Client: The target is a death domain-containing protein from Muraenolepis orangiensis: MPNKFNVRRGQDLSEIQLLQVAETLGQEWEQAAIYLKLSITDLDNIKAERQASVSMQKLKMLVLWKKQRPPGEATAQHLLSSLEDLKDLSCEARQILEEMMKE

The starting binder is a nanobody, numbered sequentially along its chain: QVQLQESGGGLVQAGGSLRLSCAASGSISSLLFMGWYRQAPGKEREQVAGIYKDGTLNYADSVKGRFTISRDNDTVYLQMNSLKPEDTAVYYCAAVSARRRRGSPLIKYWGQGTQVTVSS

A model of the two together, with the target as the first chain:
């Protein structure tokens, strides 16, 4: 794809940034996992870990999403685009991702 | 409220092909995912292939290039070519639906399973 418009390419989200996003997610986070193309097994394994708080489960979900992406395809823009049709996505999650896209 | 019915399993020699079908009925308009899982004896159930609501297809690495998933309305198909003995398993149709209420878990539906046996 030509880079004529030179849209600023975000870098892949760091684990600190993923934690910040995870902290904004609400009860919709399991639906988010499916929109992010995680498998039923991935989600079940995340939820079965008895020591993990819900906050840790949300972070593990996002970390797994990033691990499944090719380098350069786990940016804030990619994450926001993947969740575009999730109407229950928290306003805070949408806002923080939009801010991360601007750096 | 979703029922899944698999068909198409059986015994086939290595290198052969089978086509699995899964018919969904009930409240299917809310499905986020339909696909196939398999479980071999002594192993955990694993995702083989799936179709997400936006049309994205996923495949396990072990079946890429040999298996093809497709959907026609409320029926999902798995075309399995170049079958190997290690593909022997019970294959399950699976579906995931969103709950309309916030805070509710995802609803997962499973078929009864169909045996696929690949002999050498």
């Amino acid at each position: 794809m030509p880079n004529k418009f030179n849209v600023r390419r975000g870098q892949d989200l760091s684990e600190i940034q993923l934690l910040q996003v995870a902290e904004t997610l609400g009860q919709e986070w399991e639906q988010a996992a499916i929109y992010l193309k995680l498998s039923i097994t991935d989600l079940d394994n995340i939820k079965a870990e008895r020591q993990a708080s819900v906050s840790m489960q949300k972070l593990k979900m996002l970390v797994l999403w990033k691990k499944q992406r090719p380098p350069g395809e786990a940016t804030a823009q990619h994450l926001l685009s993947s969740l575009e049709d999730l109407k229950d996505l928290s306003c805070e999650a949408r806002q923080i991702l939009e801010e991360m896209m601007k750096e | 409220q979703v029922q899944l019915q698999e068909s198409g399993g059986g015994l086939v020699q290595a290198g052969g092909s089978l086509r699995l079908s899964c018919a969904a009925s009930g409240s299917i308009s809310s499905l986020l995912f339909m696909g196939w899982y398999r479980q071999a004896p002594g192993k955990e159930r694993e995702q083989v292939a799936g179709i997400y609501k936006d049309g994205t297809l996923n495949y396990a690495d072990s079946v890429k290039g040999r298996f093809t998933i497709s959907r026609d309305n409320d029926t999902v198909y798995l075309q399995m070519n170049s079958l190997k003995p290690e593909d022997t398993a019970v294959y399950y149709c699976a579906a995931v639906s969103a709950r309309r209420r916030r805070g509710s878990p995802l609803i997962k539906y499973w078929g009864q399973g169909t045996q696929v046996t690949v002999s050498s």

Consultant: Every structure and outcome here is computed, with a prediction model scoring the interface, and none is confirmed by experiment.

Client: How does the binder fare with D54S/K108Y?

Consultant: It is far inferior to the starting design by the score. Originally, Asp54 in CDR2 forms a salt bridge with the target's Lys37, while Lys108 in CDR3 forms one with target Asp44 and rests against Ile40. Both replacements are uncharged, and the model cannot place the mutant reliably. Losing those charge pairs is a plausible cause.

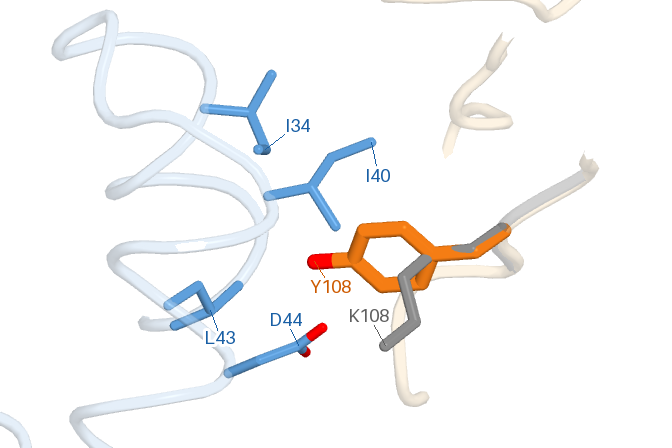
K108Y overlaid on the earlier pose near Ile34, Ile40, Leu43 and Asp44, with the old side chain gray, the new one orange and target residues blue. Throughout, dashed lines are the polar contacts of just the one model drawn; the text goes by what most predictions agree on, which may be fewer bonds.

Client: What about R102F/K108F, both in CDR3?

Consultant: This too is far inferior by the score, with no dependable pose. Arg102 only grazes the target's Gln27, whereas phenylalanine at 108 cannot pair with target Asp44. That makes 108 the likelier culprit, though the changes are not separated.

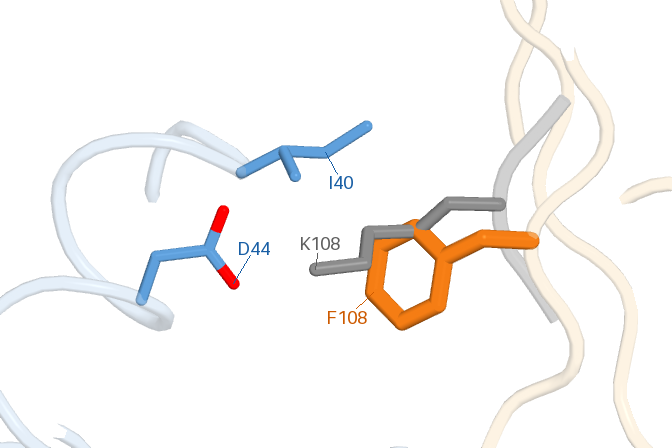
K108F beside target Ile40 and Asp44.

Client: And D54N/G103Y?

Consultant: By the score it is far inferior, and its placement is uncertain. Asparagine keeps aspartate's shape but lacks the charge that attracts target Lys37. Gly103 in CDR3 hydrogen-bonds through its backbone to target Gln27, an arrangement a bulky ring may disturb.

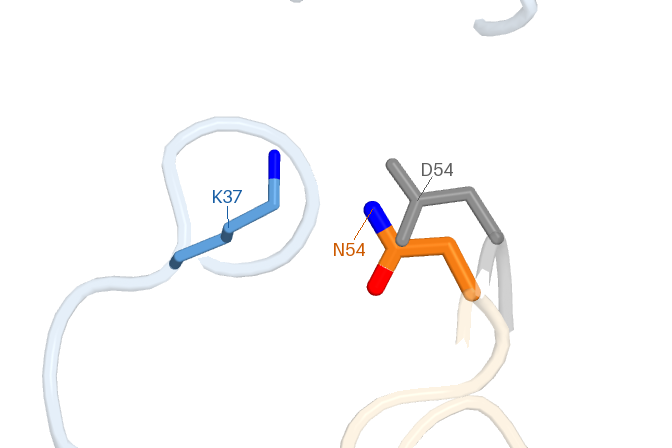
D54N beside target Lys37.

Client: Suppose those positions take glutamine, D54Q/G103Q?

Consultant: The mutant is again far inferior by the score, and no convincing complex emerges. It likewise removes the charge facing target Lys37 and replaces a flexible glycine near target Gln27. Either could matter.

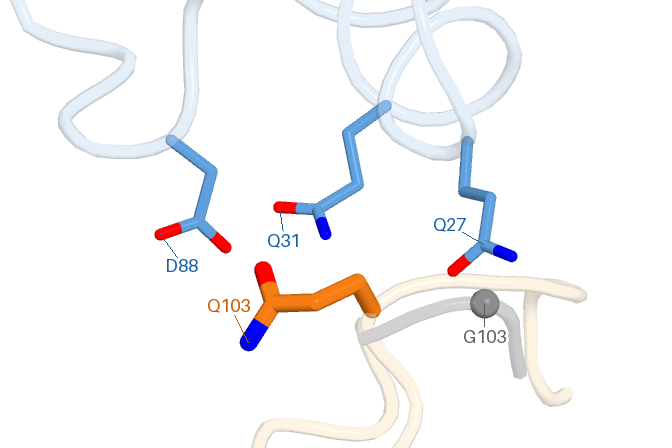
G103Q overlaid on the earlier pose, with target Gln27, Gln31 and Asp88.

Client: What does P105G do?

Consultant: It is superior by the score and becomes the incumbent. Pro105 in CDR3 merely brushes the target's Glu30, while Gly105 makes a backbone hydrogen bond to target Gln31. Glycine has the backbone NH that proline lacks and bends more freely, which probably lets the loop settle against this helix.

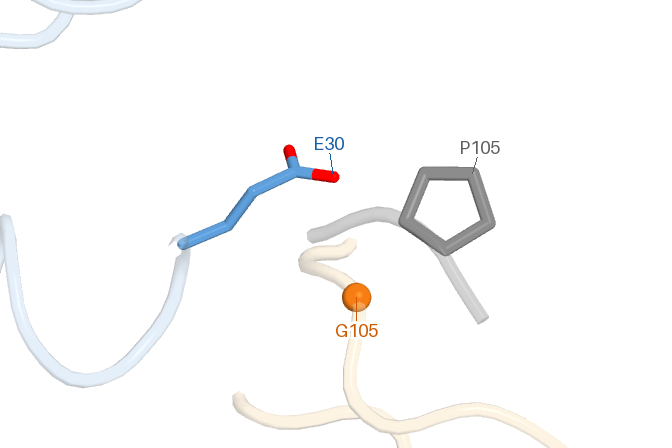
P105G near target Glu30.

Client: Building on that, S104G/L106V?

Consultant: The score rates it superior, so both CDR3 changes carry forward. Ser104 lies against target Gln27 and has a backbone hydrogen bond to Gln31; glycine only skims them. Val106 keeps leucine's contact with target Glu30 and Gln31 but no longer reaches Ile34. Meanwhile, binder Leu32 gains contact with target Gln31, and binder Val96 with target Ile34. A slimmer loop may let its neighbors sit closer, but neither change earns the credit alone.

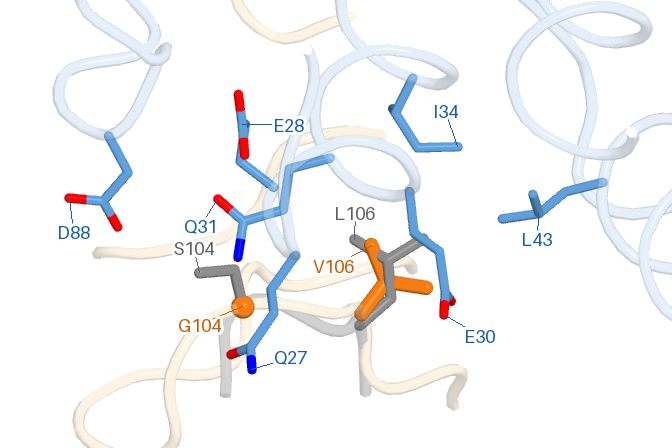
L106V/S104G amid target Gln27, Glu28, Glu30, Gln31, Ile34, Leu43 and Asp88.

Client: How does R101S/K108Q compare?

Consultant: It is far inferior to the incumbent by the score, with no trustworthy pose. Arg101 in CDR3 has no stable contact with the target, and glutamine at 108 gives up the salt bridge to target Asp44. The loop also loses positive charge at both positions, so the cause is ambiguous.

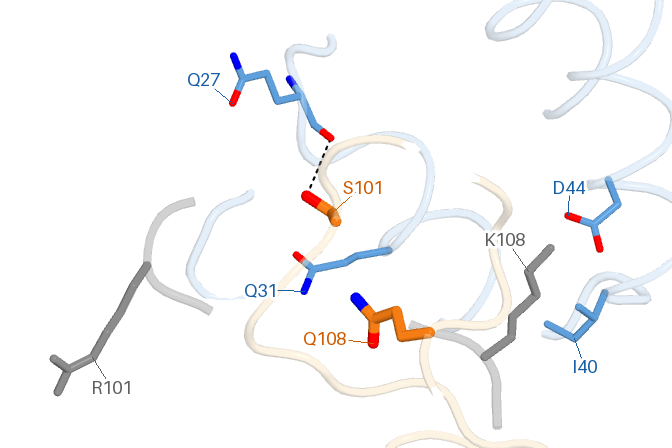
K108Q/R101S with target Gln27, Gln31, Ile40 and Asp44.

Client: And Y52I/G103K?

Consultant: That mutant is inferior by the score. Tyr52 in CDR2 lies against target Ile34 and Lys37 and hydrogen-bonds to the backbone of Lys37 and Leu38. Isoleucine touches target Tyr35 and Lys37 but has no hydroxyl for those bonds. Lys103 leans more fully on target Gln27, yet binder Asp54 loses its salt bridge and ends up near the like-charged target Asp85. Binder Phe33 also leaves target Ile40, suggesting that the disturbance spreads.

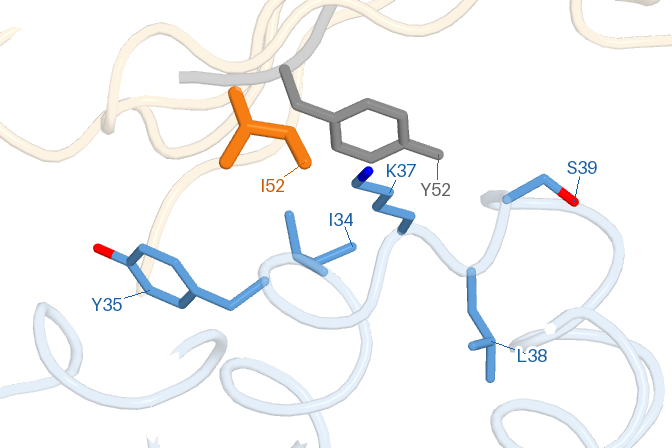
Y52I with target Ile34, Tyr35, Lys37, Leu38 and Ser39.

Client: What happens with M34I/N58V?

Consultant: It is superior by the score and takes over as the incumbent. The binder's position 34, in CDR1, has no lasting target contact before or after. In CDR2, Asn58 grazes target Lys37, and valine drops even that. The contacts do not explain this gain.

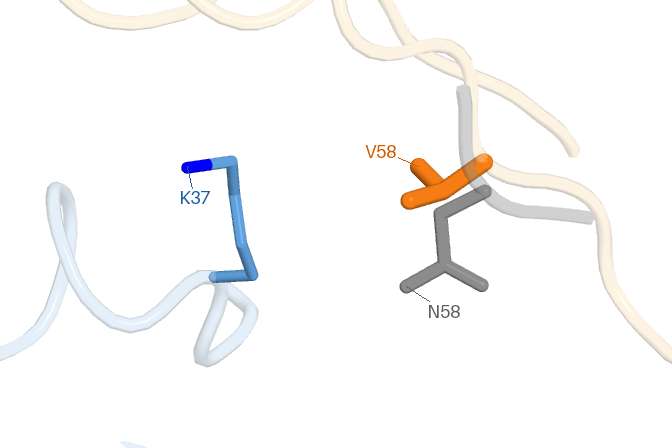
N58V near target Lys37.

Client: How about T56S/K108Q?

Consultant: The score is essentially level, so the incumbent stays. Without threonine's methyl group, position 56 in CDR2 only brushes target Lys37. Gln108 still rests on target Ile40 and replaces the salt bridge to Asp44 with a hydrogen bond. Binder Tyr37 gains contact with target Thr41, and binder Arg100 forms a salt bridge with target Asp88, possibly offsetting the losses.

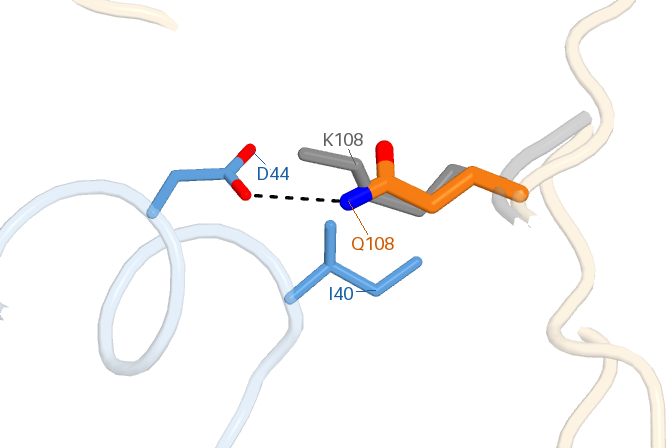
K108Q beside target Ile40 and Asp44.

Client: And V106I/K108Q?

Consultant: It is about even by the score and is not kept. The larger Ile106 adds contact with target Ile34 and Leu43 and a backbone hydrogen bond to Glu30, but binder Gly105 loses its bond to target Gln31. Gln108 again hydrogen-bonds to target Asp44. Position 108 thus seems able to manage without a charge in this background, so the R101S/K108Q result cannot simply be blamed on glutamine.

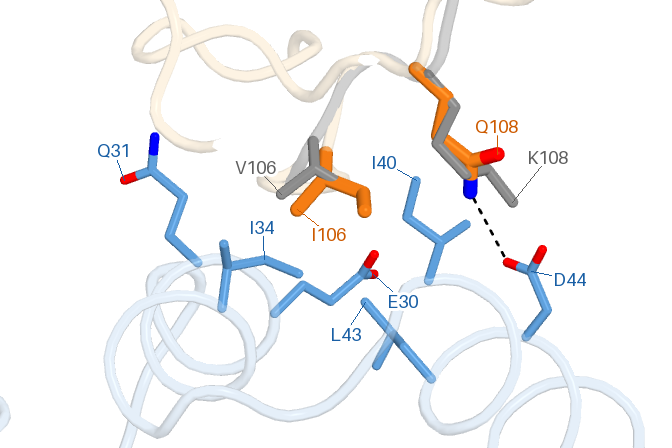
V106I/K108Q among target Glu30, Gln31, Ile34, Ile40, Leu43 and Asp44.

Client: What comes of F33L/D54N?

Consultant: The result is far inferior by the score. Phe33 in CDR1 sits against target Ile40, whereas the smaller leucine makes only glancing contact with Ile40 and Ile34. Asn54 reduces the salt bridge with target Lys37 to a light touch. A new backbone bond between binder Gly105 and target Gln27 apparently cannot compensate.

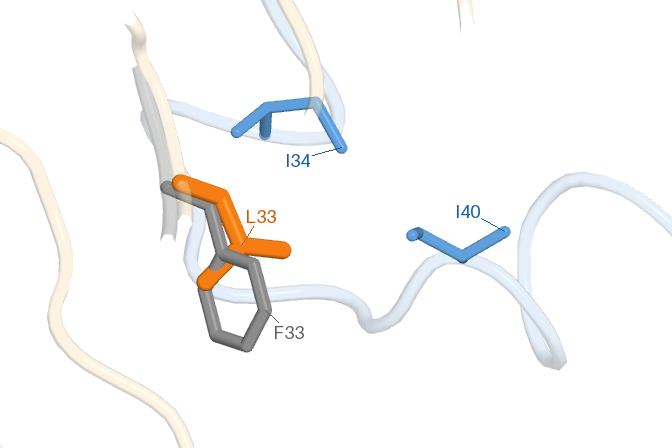
F33L beside target Ile34 and Ile40.

Client: And Y52G/R102Q?

Consultant: By the score it is far inferior. Glycine loses all of Tyr52's packing and hydrogen bonding with the target, and the pose shifts. Position 102 grazes target Gln27 with either residue, so the missing tyrosine is the likelier cause.

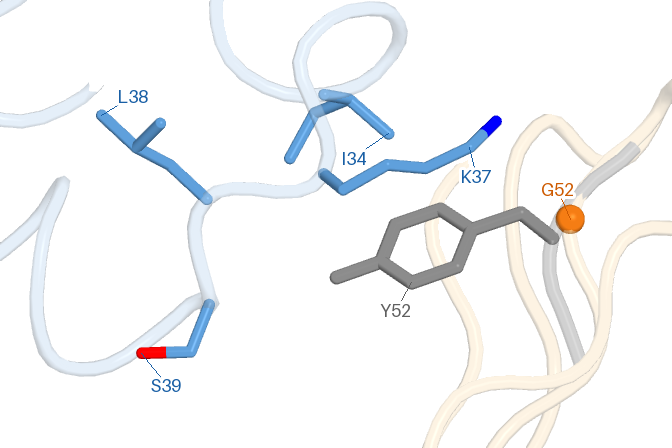
Y52G with target Ile34, Lys37, Leu38 and Ser39.

Client: How does D54E/V96F fare?

Consultant: It is far inferior by the score, although Glu54 preserves the salt bridge to target Lys37. Val96 in CDR3 touches both target Ile34 and Ile40; phenylalanine keeps only Ile40. Binder Phe33 and framework Trp110 both lose contact with that same Ile40, suggesting that the large ring crowds them away.

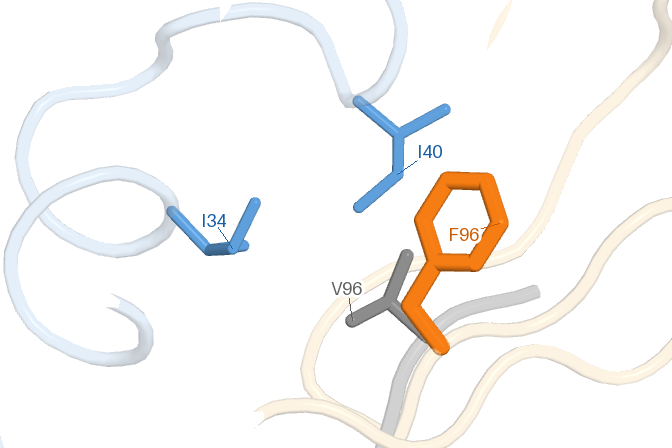
V96F beside target Ile34 and Ile40.

Client: What about F33K/G103S?

Consultant: The score puts it far below the incumbent, and the model finds no reliable placement. Lysine brings a charge where Phe33 meets the nonpolar target Ile40, a likely mismatch. Gly103 has little target contact by now, though serine could still alter the loop's shape.

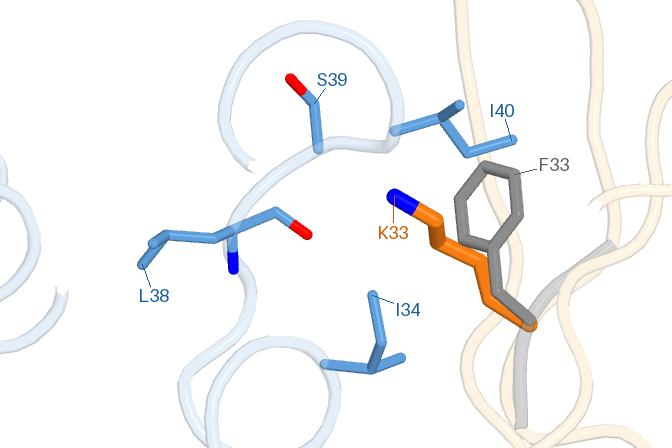
F33K overlaid on the earlier pose, with target Ile34, Leu38, Ser39 and Ile40.

Client: And F33K/G105L?

Consultant: This is also far inferior by the score, with an unresolved pose. Leucine might hinder the backbone bond from position 105 to target Gln31, but F33K fares as poorly without it, so its own effect is unknown.

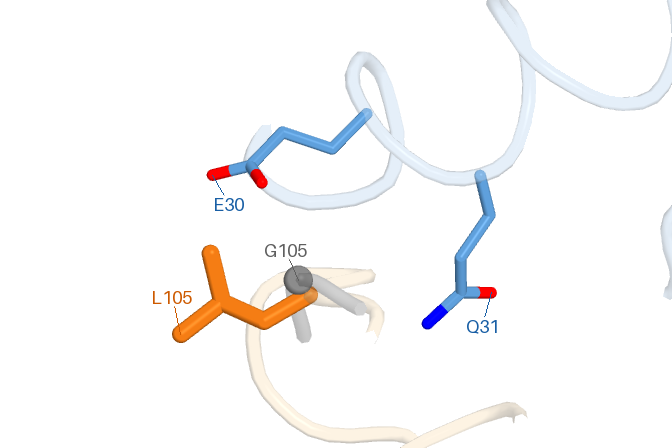
G105L overlaid on the earlier pose near target Glu30 and Gln31.

Client: What does L32H/A94G do?

Consultant: It proves far inferior by the score. Leu32 in CDR1 spans target Gln31, Ile34 and Tyr35; the more polar histidine keeps only Tyr35, adding a hydrogen bond there. Gly94, at the base of CDR3, loses alanine's faint contact with target Ile40. Binder Phe33 and Tyr37 lose their respective packing and hydrogen bond with Ile40, and binder Tyr52 leaves target Ile34. The hydrophobic center appears to loosen, despite a new salt bridge from binder Arg100 to target Asp88.

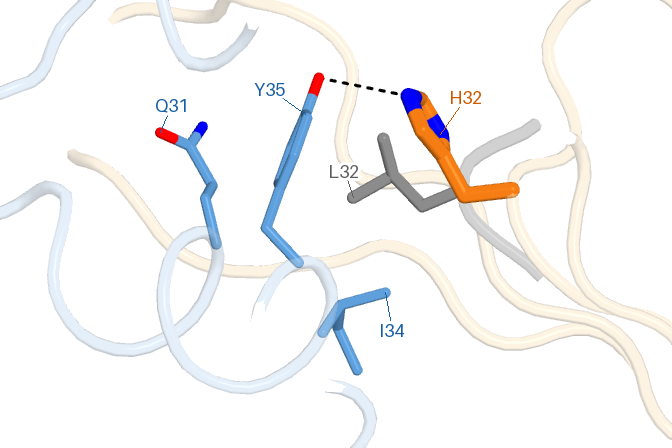
L32H with target Gln31, Ile34 and Tyr35.

Client: Which design is best overall?

Consultant: The one combining M34I, N58V, S104G, P105G and L106V. It is far superior to the start by the score, with a confidently predicted interface: QVQLQESGGGLVQAGGSLRLSCAASGSISSLLFIGWYRQAPGKEREQVAGIYKDGTLVYADSVKGRFTISRDNDTVYLQMNSLKPEDTAVYYCAAVSARRRRGGGVIKYWGQGTQVTVSS

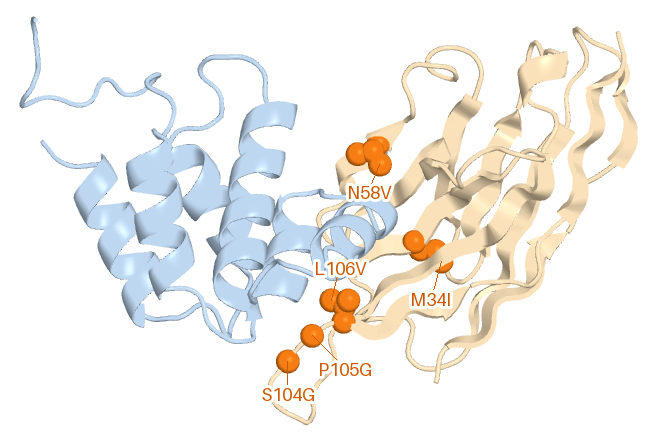
The final complex, with the target pale blue, the binder pale orange and side chains that differ from the start as orange spheres.

Client: So what does this target want from a binder?

Consultant: The predictions favor a snug hydrophobic cover for target Ile34 and Ile40. The binder supplies Leu32, an aromatic Phe33, a compact Val96, and framework Tyr37 and Trp110, with Tyr37 also hydrogen-bonding to the target backbone at Ile40.

At the target's Lys37 and Leu38 loop, they favor binder Tyr52, which both packs and hydrogen-bonds, with an acidic Asp54 facing Lys37. Opposite target Asp44, binder position 108 suits a long hydrogen-bond donor: lysine, or glutamine in some settings. Along target Glu30 and Gln31, they favor a flexible CDR3, with glycines at 104 and 105, valine or isoleucine at 106, and backbone bonds to Gln31 from Arg99 and Gly105.

They argue against polar or charged residues at binder positions 32 and 33, shrinking Phe33 or Tyr52, neutralizing Asp54, and aromatic rings at 96 or 108. Those warnings all come from paired changes, so each is an inference about its position.